Researcher: The target is a coiled coil domain-containing protein from Rhodobacterales, possibly just one domain of it: MDKETYQKKLHAQLDQWKAEIDKLQAQSREASADMQIKYQDQIKELREKRAEMAAEYDKIEAASIEAWKDFKTGADEAWDNMSKAMKSAWGRFG

The starting minibinder has 65 residues: ESVFEKAKRILREAAEEPDGSFETLNRKVEEAAEEIESREDLIELQFVALELFLEILKRKAKEAQ

This is the structural model for those sequences.
């Protein structure tokens, strides 16, 4: 698998995180006006952090692909576990 | 200190550790999520958890270089 193909896989993760950030923004609109102001700043920070990860993914080199496979496996597993915990918590509120 | 404020403090402390890990983050998020009793606090936990996830991810991406 060449560098560009693997970079594409890593950038697909970024699309998943963008969707979650967009969902959090939509959920935040149900909050009070004061909390919405706070959440706007947090949304901006999350988008900036996602952009920083895109820059890190653009630095990948062919010699590093095996380390990036381990990275992606760990990141995907952690993301899945975190998402399950949040989904379970939301289920308690119906 | 409320249960939710304690959970936020614990999560931030875990992320600031030099060896911060996904496993620690996931365990602390799961513990905090079980104690939250309002939708607004859960929304805020989601923001904090995602921020810390991305911080850990960035550190590990730099290690993969």
């Amino acid at each position: 698998m060449d560098k560009e193909t693997y970079q594409k896989k890593l950038h697909a993760q970024l699309d998943q995180w963008k969707a979650e950030i967009d969902k959090l923004q939509a959920q935040s609109r149900e909050a009070s006006a004061d909390m919405q102001i706070k959440y706007q700043d947090q949304i901006k920070e999350l988008r900036e952090k996602r952009a920083e990860m895109a820059a890190e993914y653009d630095k990948i080199e062919a010699a590093s692909i095996e380390a990036w496979k381990d990275f992606k496996t760990g990141a995907d597993e952690a993301w899945d576990n975190m998402s399950k915990a949040m989904k379970s918590a939301w289920g308690r509120f119906g | 200190e409320s249960v939710f404020e304690k959970a936020k403090r614990i999560l931030r402390e875990a992320a600031e550790e030099p060896d911060g890990s996904f496993e620690t983050l996931n365990r602390k998020v799961e513990e905090a999520a079980e104690e939250i009793e309002s939708r607004e606090d859960l929304i805020e936990l989601q923001f904090v958890a995602l921020e810390l996830f991305l911080e850990i991810l960035k550190r590990k991406a730099k290690e993969a270089q």

Where do they meet?

Modeller: Every structure and binding effect here is computed, not measured. The binder lays helix 3 along the target's helices, with helix 2 alongside. The target offers a long nonpolar surface, including W17, L24, W68, F71, W79, M82, M86, W90 and F93, bordered by charged residues such as K38, E45, K49, E52 and E56.

Researcher: Each candidate makes swaps in the parent sequence, meaning the best binder so far. What do L42M and E51Y do?

Modeller: Together they are computed to be unfavorable. On helix 3, M42 keeps leucine's contacts with target A89, W90 and F93 and adds M86. Y51 removes a negative charge near target E45 and lies against E45, L46 and K49. Elsewhere, binder K58 approaches the like charge of target K49, and binder Q65 leaves target W68, which may offset those gains.

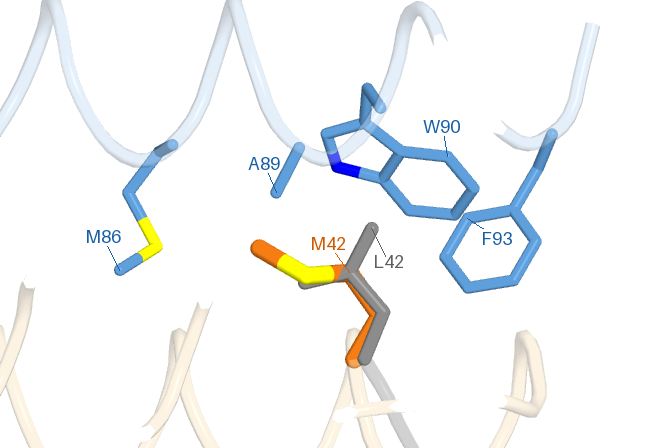
L42M beside target M86, A89, W90 and F93, with the old side chain gray, the new one orange and target residues blue. Here and below, any dashes link polar atoms that lie close in one sampled model; some don't hold up in repeat predictions, and the text doesn't count them.

Researcher: What about Q46P with E55D?

Modeller: This candidate is expected to reduce affinity greatly, and it has no reliable predicted placement. In the parent sequence, Q46 hydrogen-bonds to target Q27 and W90, while E55 forms a salt bridge with target K49. Proline cannot make those hydrogen bonds and may distort helix 3, though its effect is not separated from the shorter aspartate's.

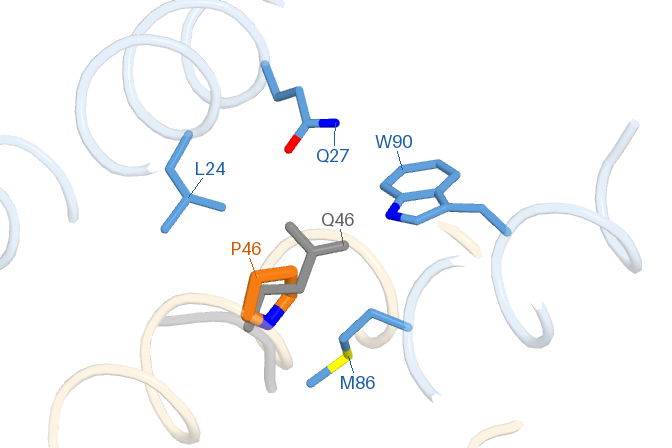
Q46P overlaid on the parent sequence's pose, with target L24, Q27, M86 and W90.

Researcher: And I43V with A61K?

Modeller: That pair is computed to be unfavorable. The smaller V43 still touches target Y39 and W90 but loses Q27. K61 stays against target W68 and F71 and gains a salt bridge to E56, yet binder K62, A64 and Q65 each lose a contact. Lysine may crowd this end of helix 3.

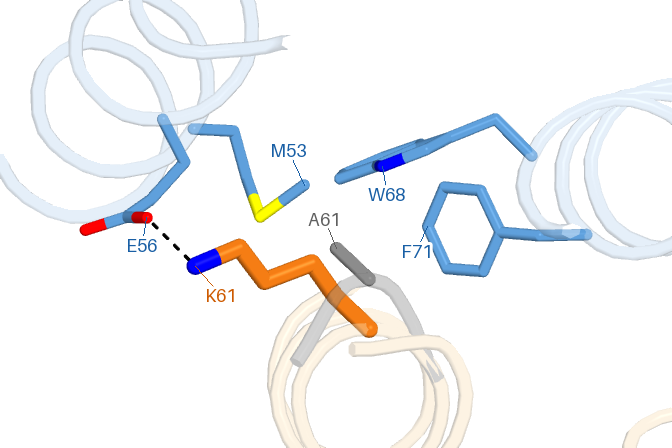
A61K with target M53, E56, W68 and F71.

Researcher: How does L42V fare alone?

Modeller: Predicted affinity is about the same, so the parent sequence stays. Valine meets target A89, W90 and F93 just as leucine does, suggesting that a smaller nonpolar group suffices. Binder Q65 loses target W68 at no evident cost.

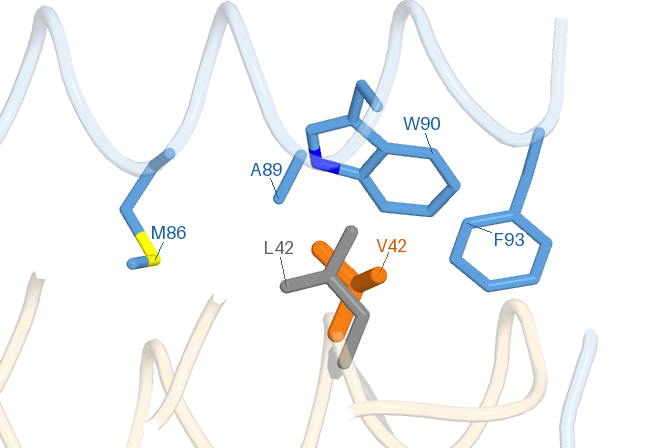
L42V with target M86, A89, W90 and F93.

Researcher: What happens with R39W and E55N?

Modeller: They are computed to be strongly unfavorable, leaving the binding arrangement uncertain. In the parent sequence, R39 rests on target W90 and F93 at the start of helix 3. A rigid indole may not fit where flexible arginine does, and N55 lacks the charge that pairs with target K49. Either swap could be responsible.

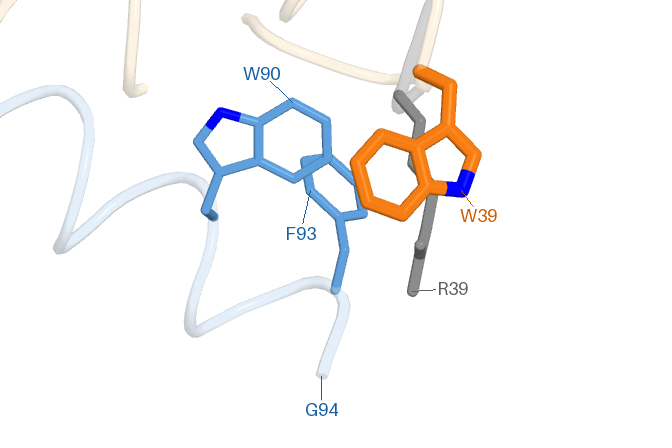
R39W overlaid on the parent sequence's pose, with target W90, F93 and G94.

Researcher: And A33K?

Modeller: This single swap is expected to reduce affinity sharply. Binder A33, on helix 2, makes a backbone hydrogen bond to target R92, whereas the lysine variant cannot be placed with confidence. A long, positive side chain plausibly lacks room here or is repelled by that arginine.

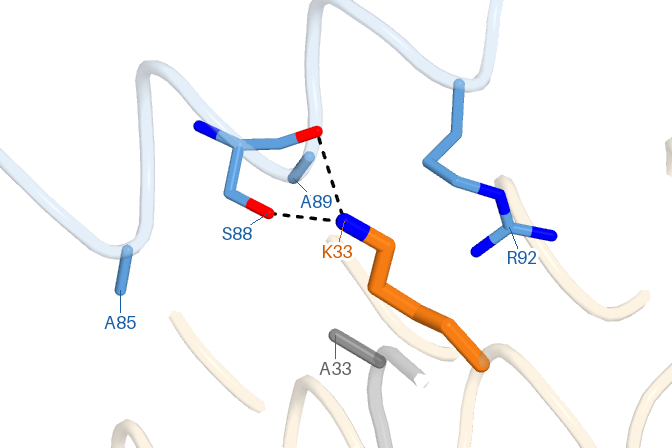
A33K with target A85, S88, A89 and R92.

Researcher: What about L42M with L54K?

Modeller: The combination is computed to be highly unfavorable, and no dependable complex emerges. Binder L54 normally lies against target W17 and K49, so lysine would bring a charge onto a nonpolar patch beside another positive group. That seems likelier to be disruptive than methionine at position 42, but neither swap is isolated.

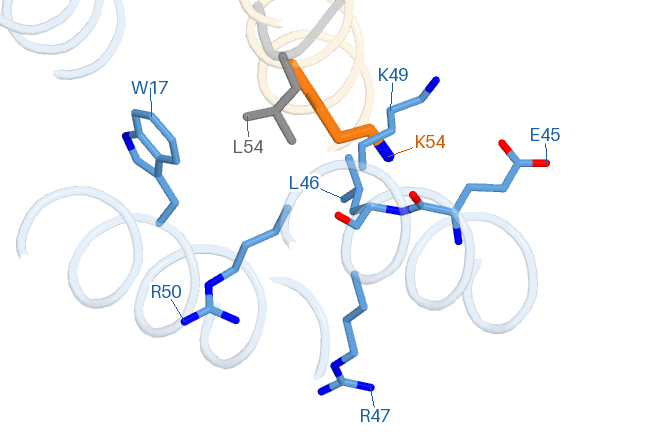
L54K overlaid on the parent sequence's pose, with target residues including W17, L46, K49 and R50.

Researcher: How do L45F and L57M compare?

Modeller: They are expected to reduce affinity. F45 touches target M86, as leucine does. M57 keeps target W17, M53, F71 and A75 and adds W68. Binder V29 gains target M82, but binder E55, A64 and Q65 lose packing, so the new side chains may shift how helix 3 sits.

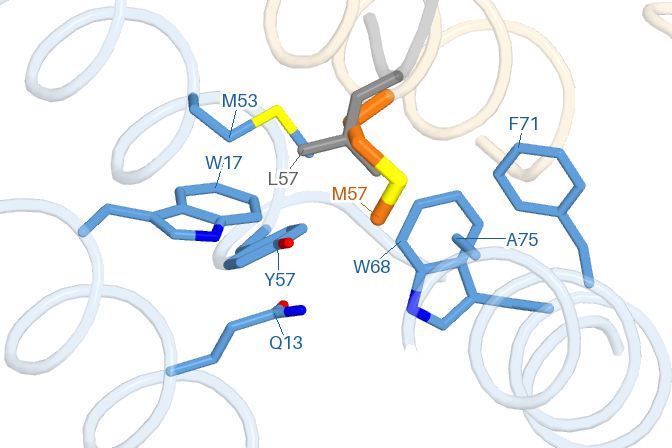
L57M with target residues including W17, M53, W68, F71 and A75.

Researcher: What does E51I do?

Modeller: It is computed to be roughly neutral. Isoleucine removes the like-charge pairing with target E45 and extends packing from target K49 to Q42, E45 and L46. The contacts look improved and do not explain the lack of benefit.

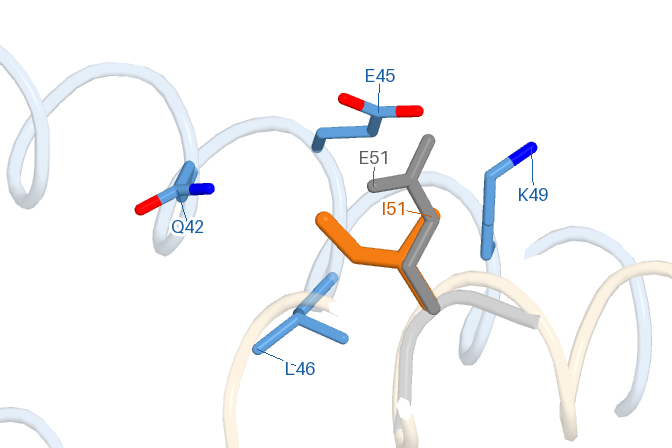
E51I with target Q42, E45, L46 and K49.

Researcher: And E51W with A64I?

Modeller: Little change in affinity is expected. W51 hydrogen-bonds to target E45 and lies against L46 and K49. Near the binder's C-terminus, I64 adds target F71 to alanine's A67 and W68. Binder K58 also comes near target K49, a possible repulsion. Neither swap is kept.

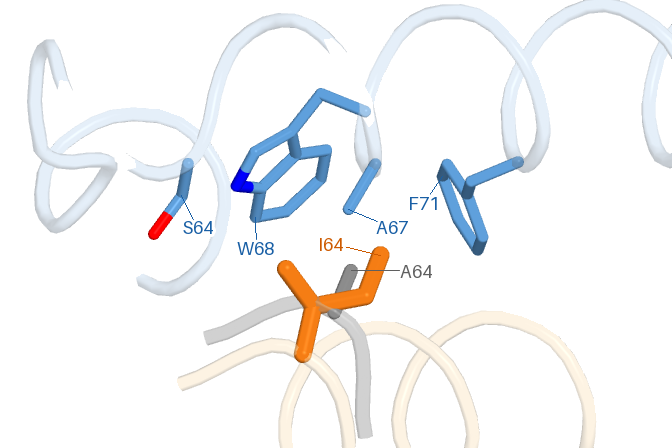
A64I with target S64, A67, W68 and F71.

Researcher: What about A49V with K58L?

Modeller: The computed effect is about neutral. V49 reaches target M86 as well as M82. L58 gives up the salt bridge to target E52 and instead rests against E52, M53 and E56. Helix 2 gains contacts with target F71 and M82 while binder F53, L54 and L57 each shed one, so the changes may cancel.

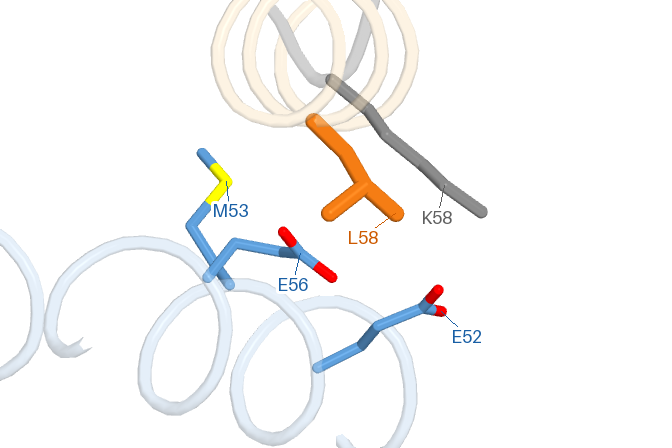
K58L with target E52, M53 and E56.

Researcher: How does L57A fare?

Modeller: It is computed to be favorable, and this candidate becomes the parent sequence. Leucine touches target W17, M53, F71 and A75, while alanine keeps only M53 and F71. Lost contacts do not explain a gain, but a small side chain may let helix 3 settle more comfortably among these bulky target residues.

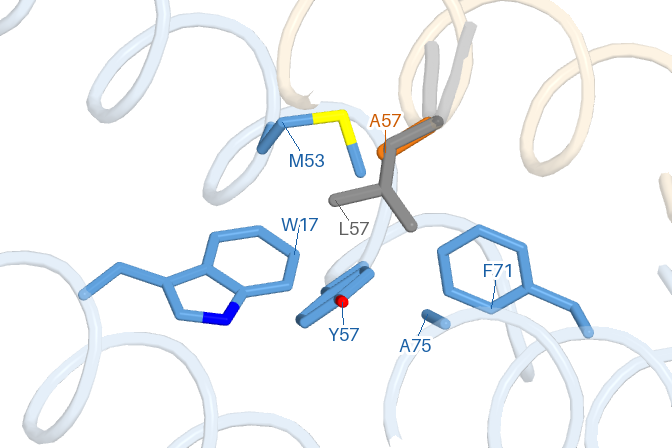
L57A with target W17, M53, Y57, F71 and A75.

Researcher: What do N26A and E30V do?

Modeller: They are expected to enhance affinity, and both join A57 in the parent sequence. On helix 2, A26 gives up asparagine's hydrogen bond to the target A78 backbone and its contact with N81, resting instead on A78 and M82. V30 sits against target A85, which glutamate only grazes. Binder L25 and V29 gain target M82, and binder F22 gains target F71, although helix 3 loses some packing. A less polar helix 2 face probably suits this alanine and methionine surface, but the credit belongs to the pair.

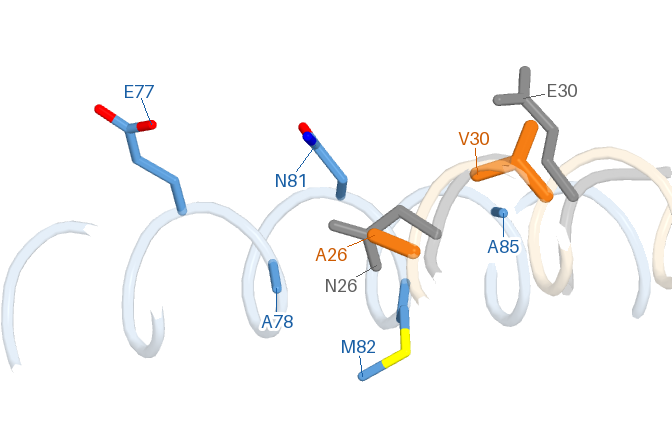
N26A and E30V with target E77, A78, N81, M82 and A85.

Researcher: And E44M with A61I?

Modeller: This candidate is computed to be unfavorable. M44 trades the salt bridge with target K38 for packing against M35 and Y39. I61 adds target Y57 and F71 to alanine's M53, E56 and W68, while binder I36 loses target F93. The missing charge pair, crowding at position 61, or both may outweigh the extra packing.

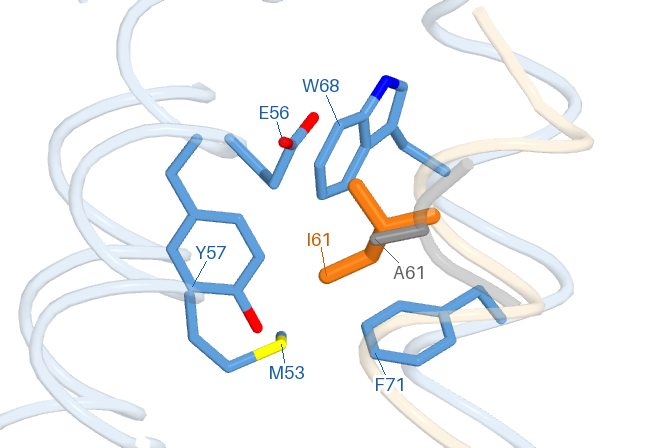
A61I with target M53, E56, Y57, W68 and F71.

Researcher: What about E44W and A61E at those same positions?

Modeller: These are expected to reduce affinity substantially. W44 spreads over target M35, K38, Y39 and Q42 but forfeits the salt bridge. E61 loses target M53 and puts a negative charge beside target E56, whose backbone also loses its hydrogen bond from binder Q65. Losing an attraction while adding a repulsion could explain the large drop.

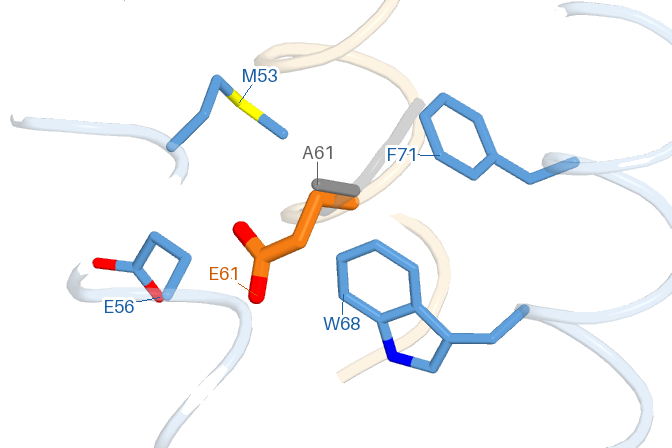
A61E with target M53, E56, W68 and F71.

Researcher: How do R39K and I43L fare?

Modeller: Expected affinity is essentially unchanged. K39 retains target W90 and F93 but loses arginine's salt bridge to target E30. L43 keeps target Y39 and exchanges W90 for Q27, while binder Q46 loses its hydrogen bond to that glutamine. These conservative swaps seem tolerated but are not kept.

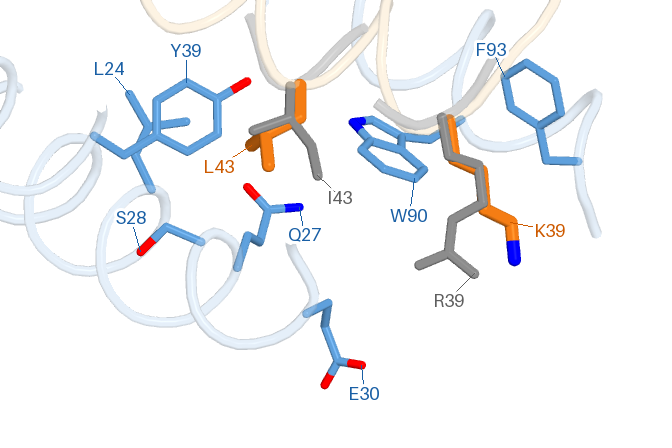
I43L and R39K with target residues including Q27, E30, Y39, W90 and F93.

Researcher: What happens with L25F and E34K?

Modeller: The pair is computed to be favorable and enters the parent sequence. On helix 2, F25 contacts target M82 as leucine does, and K34, like glutamate, only brushes target R92. Farther away, binder A61 gains target F71, and binder K62 forms a salt bridge with target E56. Aromatic rings often pack well against methionine, but the local contacts do not reveal which swap helps.

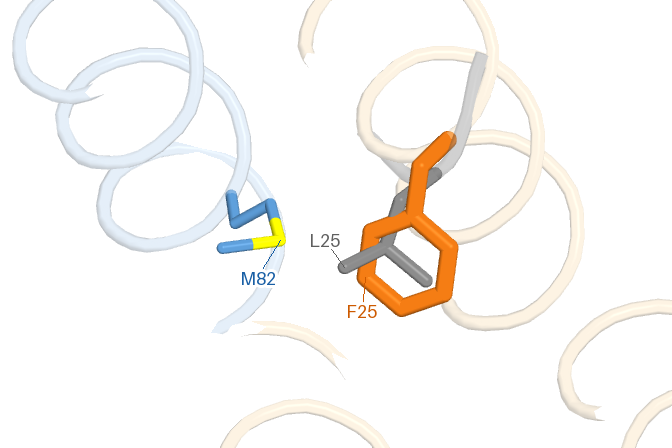
L25F with target M82.

Researcher: And E55R with K62R?

Modeller: They are computed to make little difference. R55 loses the salt bridge to target K49 and finds no stable partner. R62 preserves the bridge to target E56 without lysine's closeness to target K59. Either the K49 bridge is dispensable or the swaps offset each other.

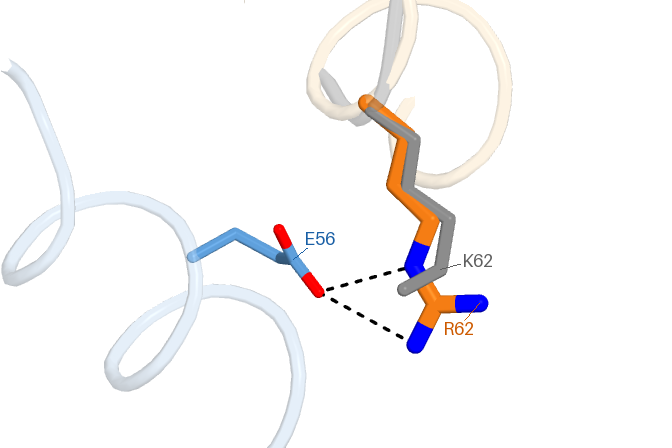
K62R with target E56.

Researcher: What does K58M do?

Modeller: It is expected to leave affinity about level, so lysine stays. Methionine replaces the salt bridge to target E52 with packing along E52, M53 and E56, much as leucine does. This border position appears to accept either chemistry.

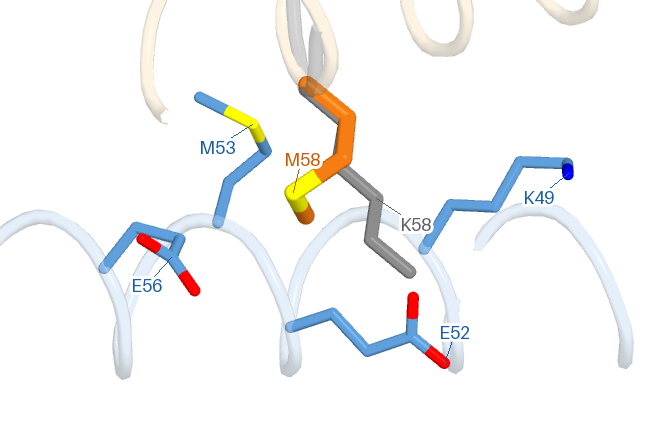
K58M with target K49, E52, M53 and E56.

Researcher: Which design is best overall?

Modeller: The one carrying L25F, N26A, E30V, E34K and L57A, computed to be far more favorable than the start, with a confidently predicted interface: ESVFEKAKRILREAAEEPDGSFETFARKVVEAAKEIESREDLIELQFVALELFLEIAKRKAKEAQ

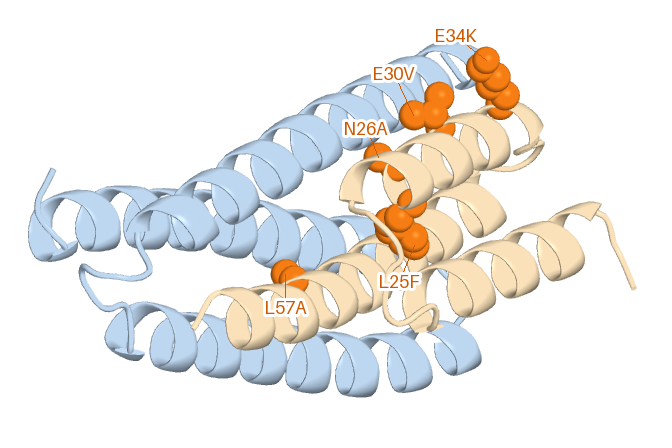
The whole final complex, with the target pale blue, the binder pale orange and side chains that differ from the start as orange spheres.

Researcher: So what does this target want from a binder?

Modeller: The predictions favor a largely nonpolar face across two helices. On binder helix 3, L42, I43, L45, F47, L50, F53 and L54 cover the target's hydrophobic surface, while Q46 hydrogen-bonds to target Q27 and W90. Several of these are never varied, so their roles rest on modelled contacts. On helix 2, the favored set is aromatic F25 with small nonpolar A26, V29 and V30, facing target A78, M82 and A85.

They also favor alanine at binder positions 33 and 57, and probably 61, although swaps there never come alone. At the border, binder E44 opposite target K38 appears worth keeping, and lysine or arginine at 62 pairs with target E56. Binder positions 51 and 58 tolerate some variety without predicted gain.

The predictions argue against lysine at 33 and, from paired swaps, against proline at 46, tryptophan at 39, lysine at 54 and bulk or negative charge at 61. Extra contacts alone are a poor guide, since larger side chains often touch more of this target without enhancing predicted affinity.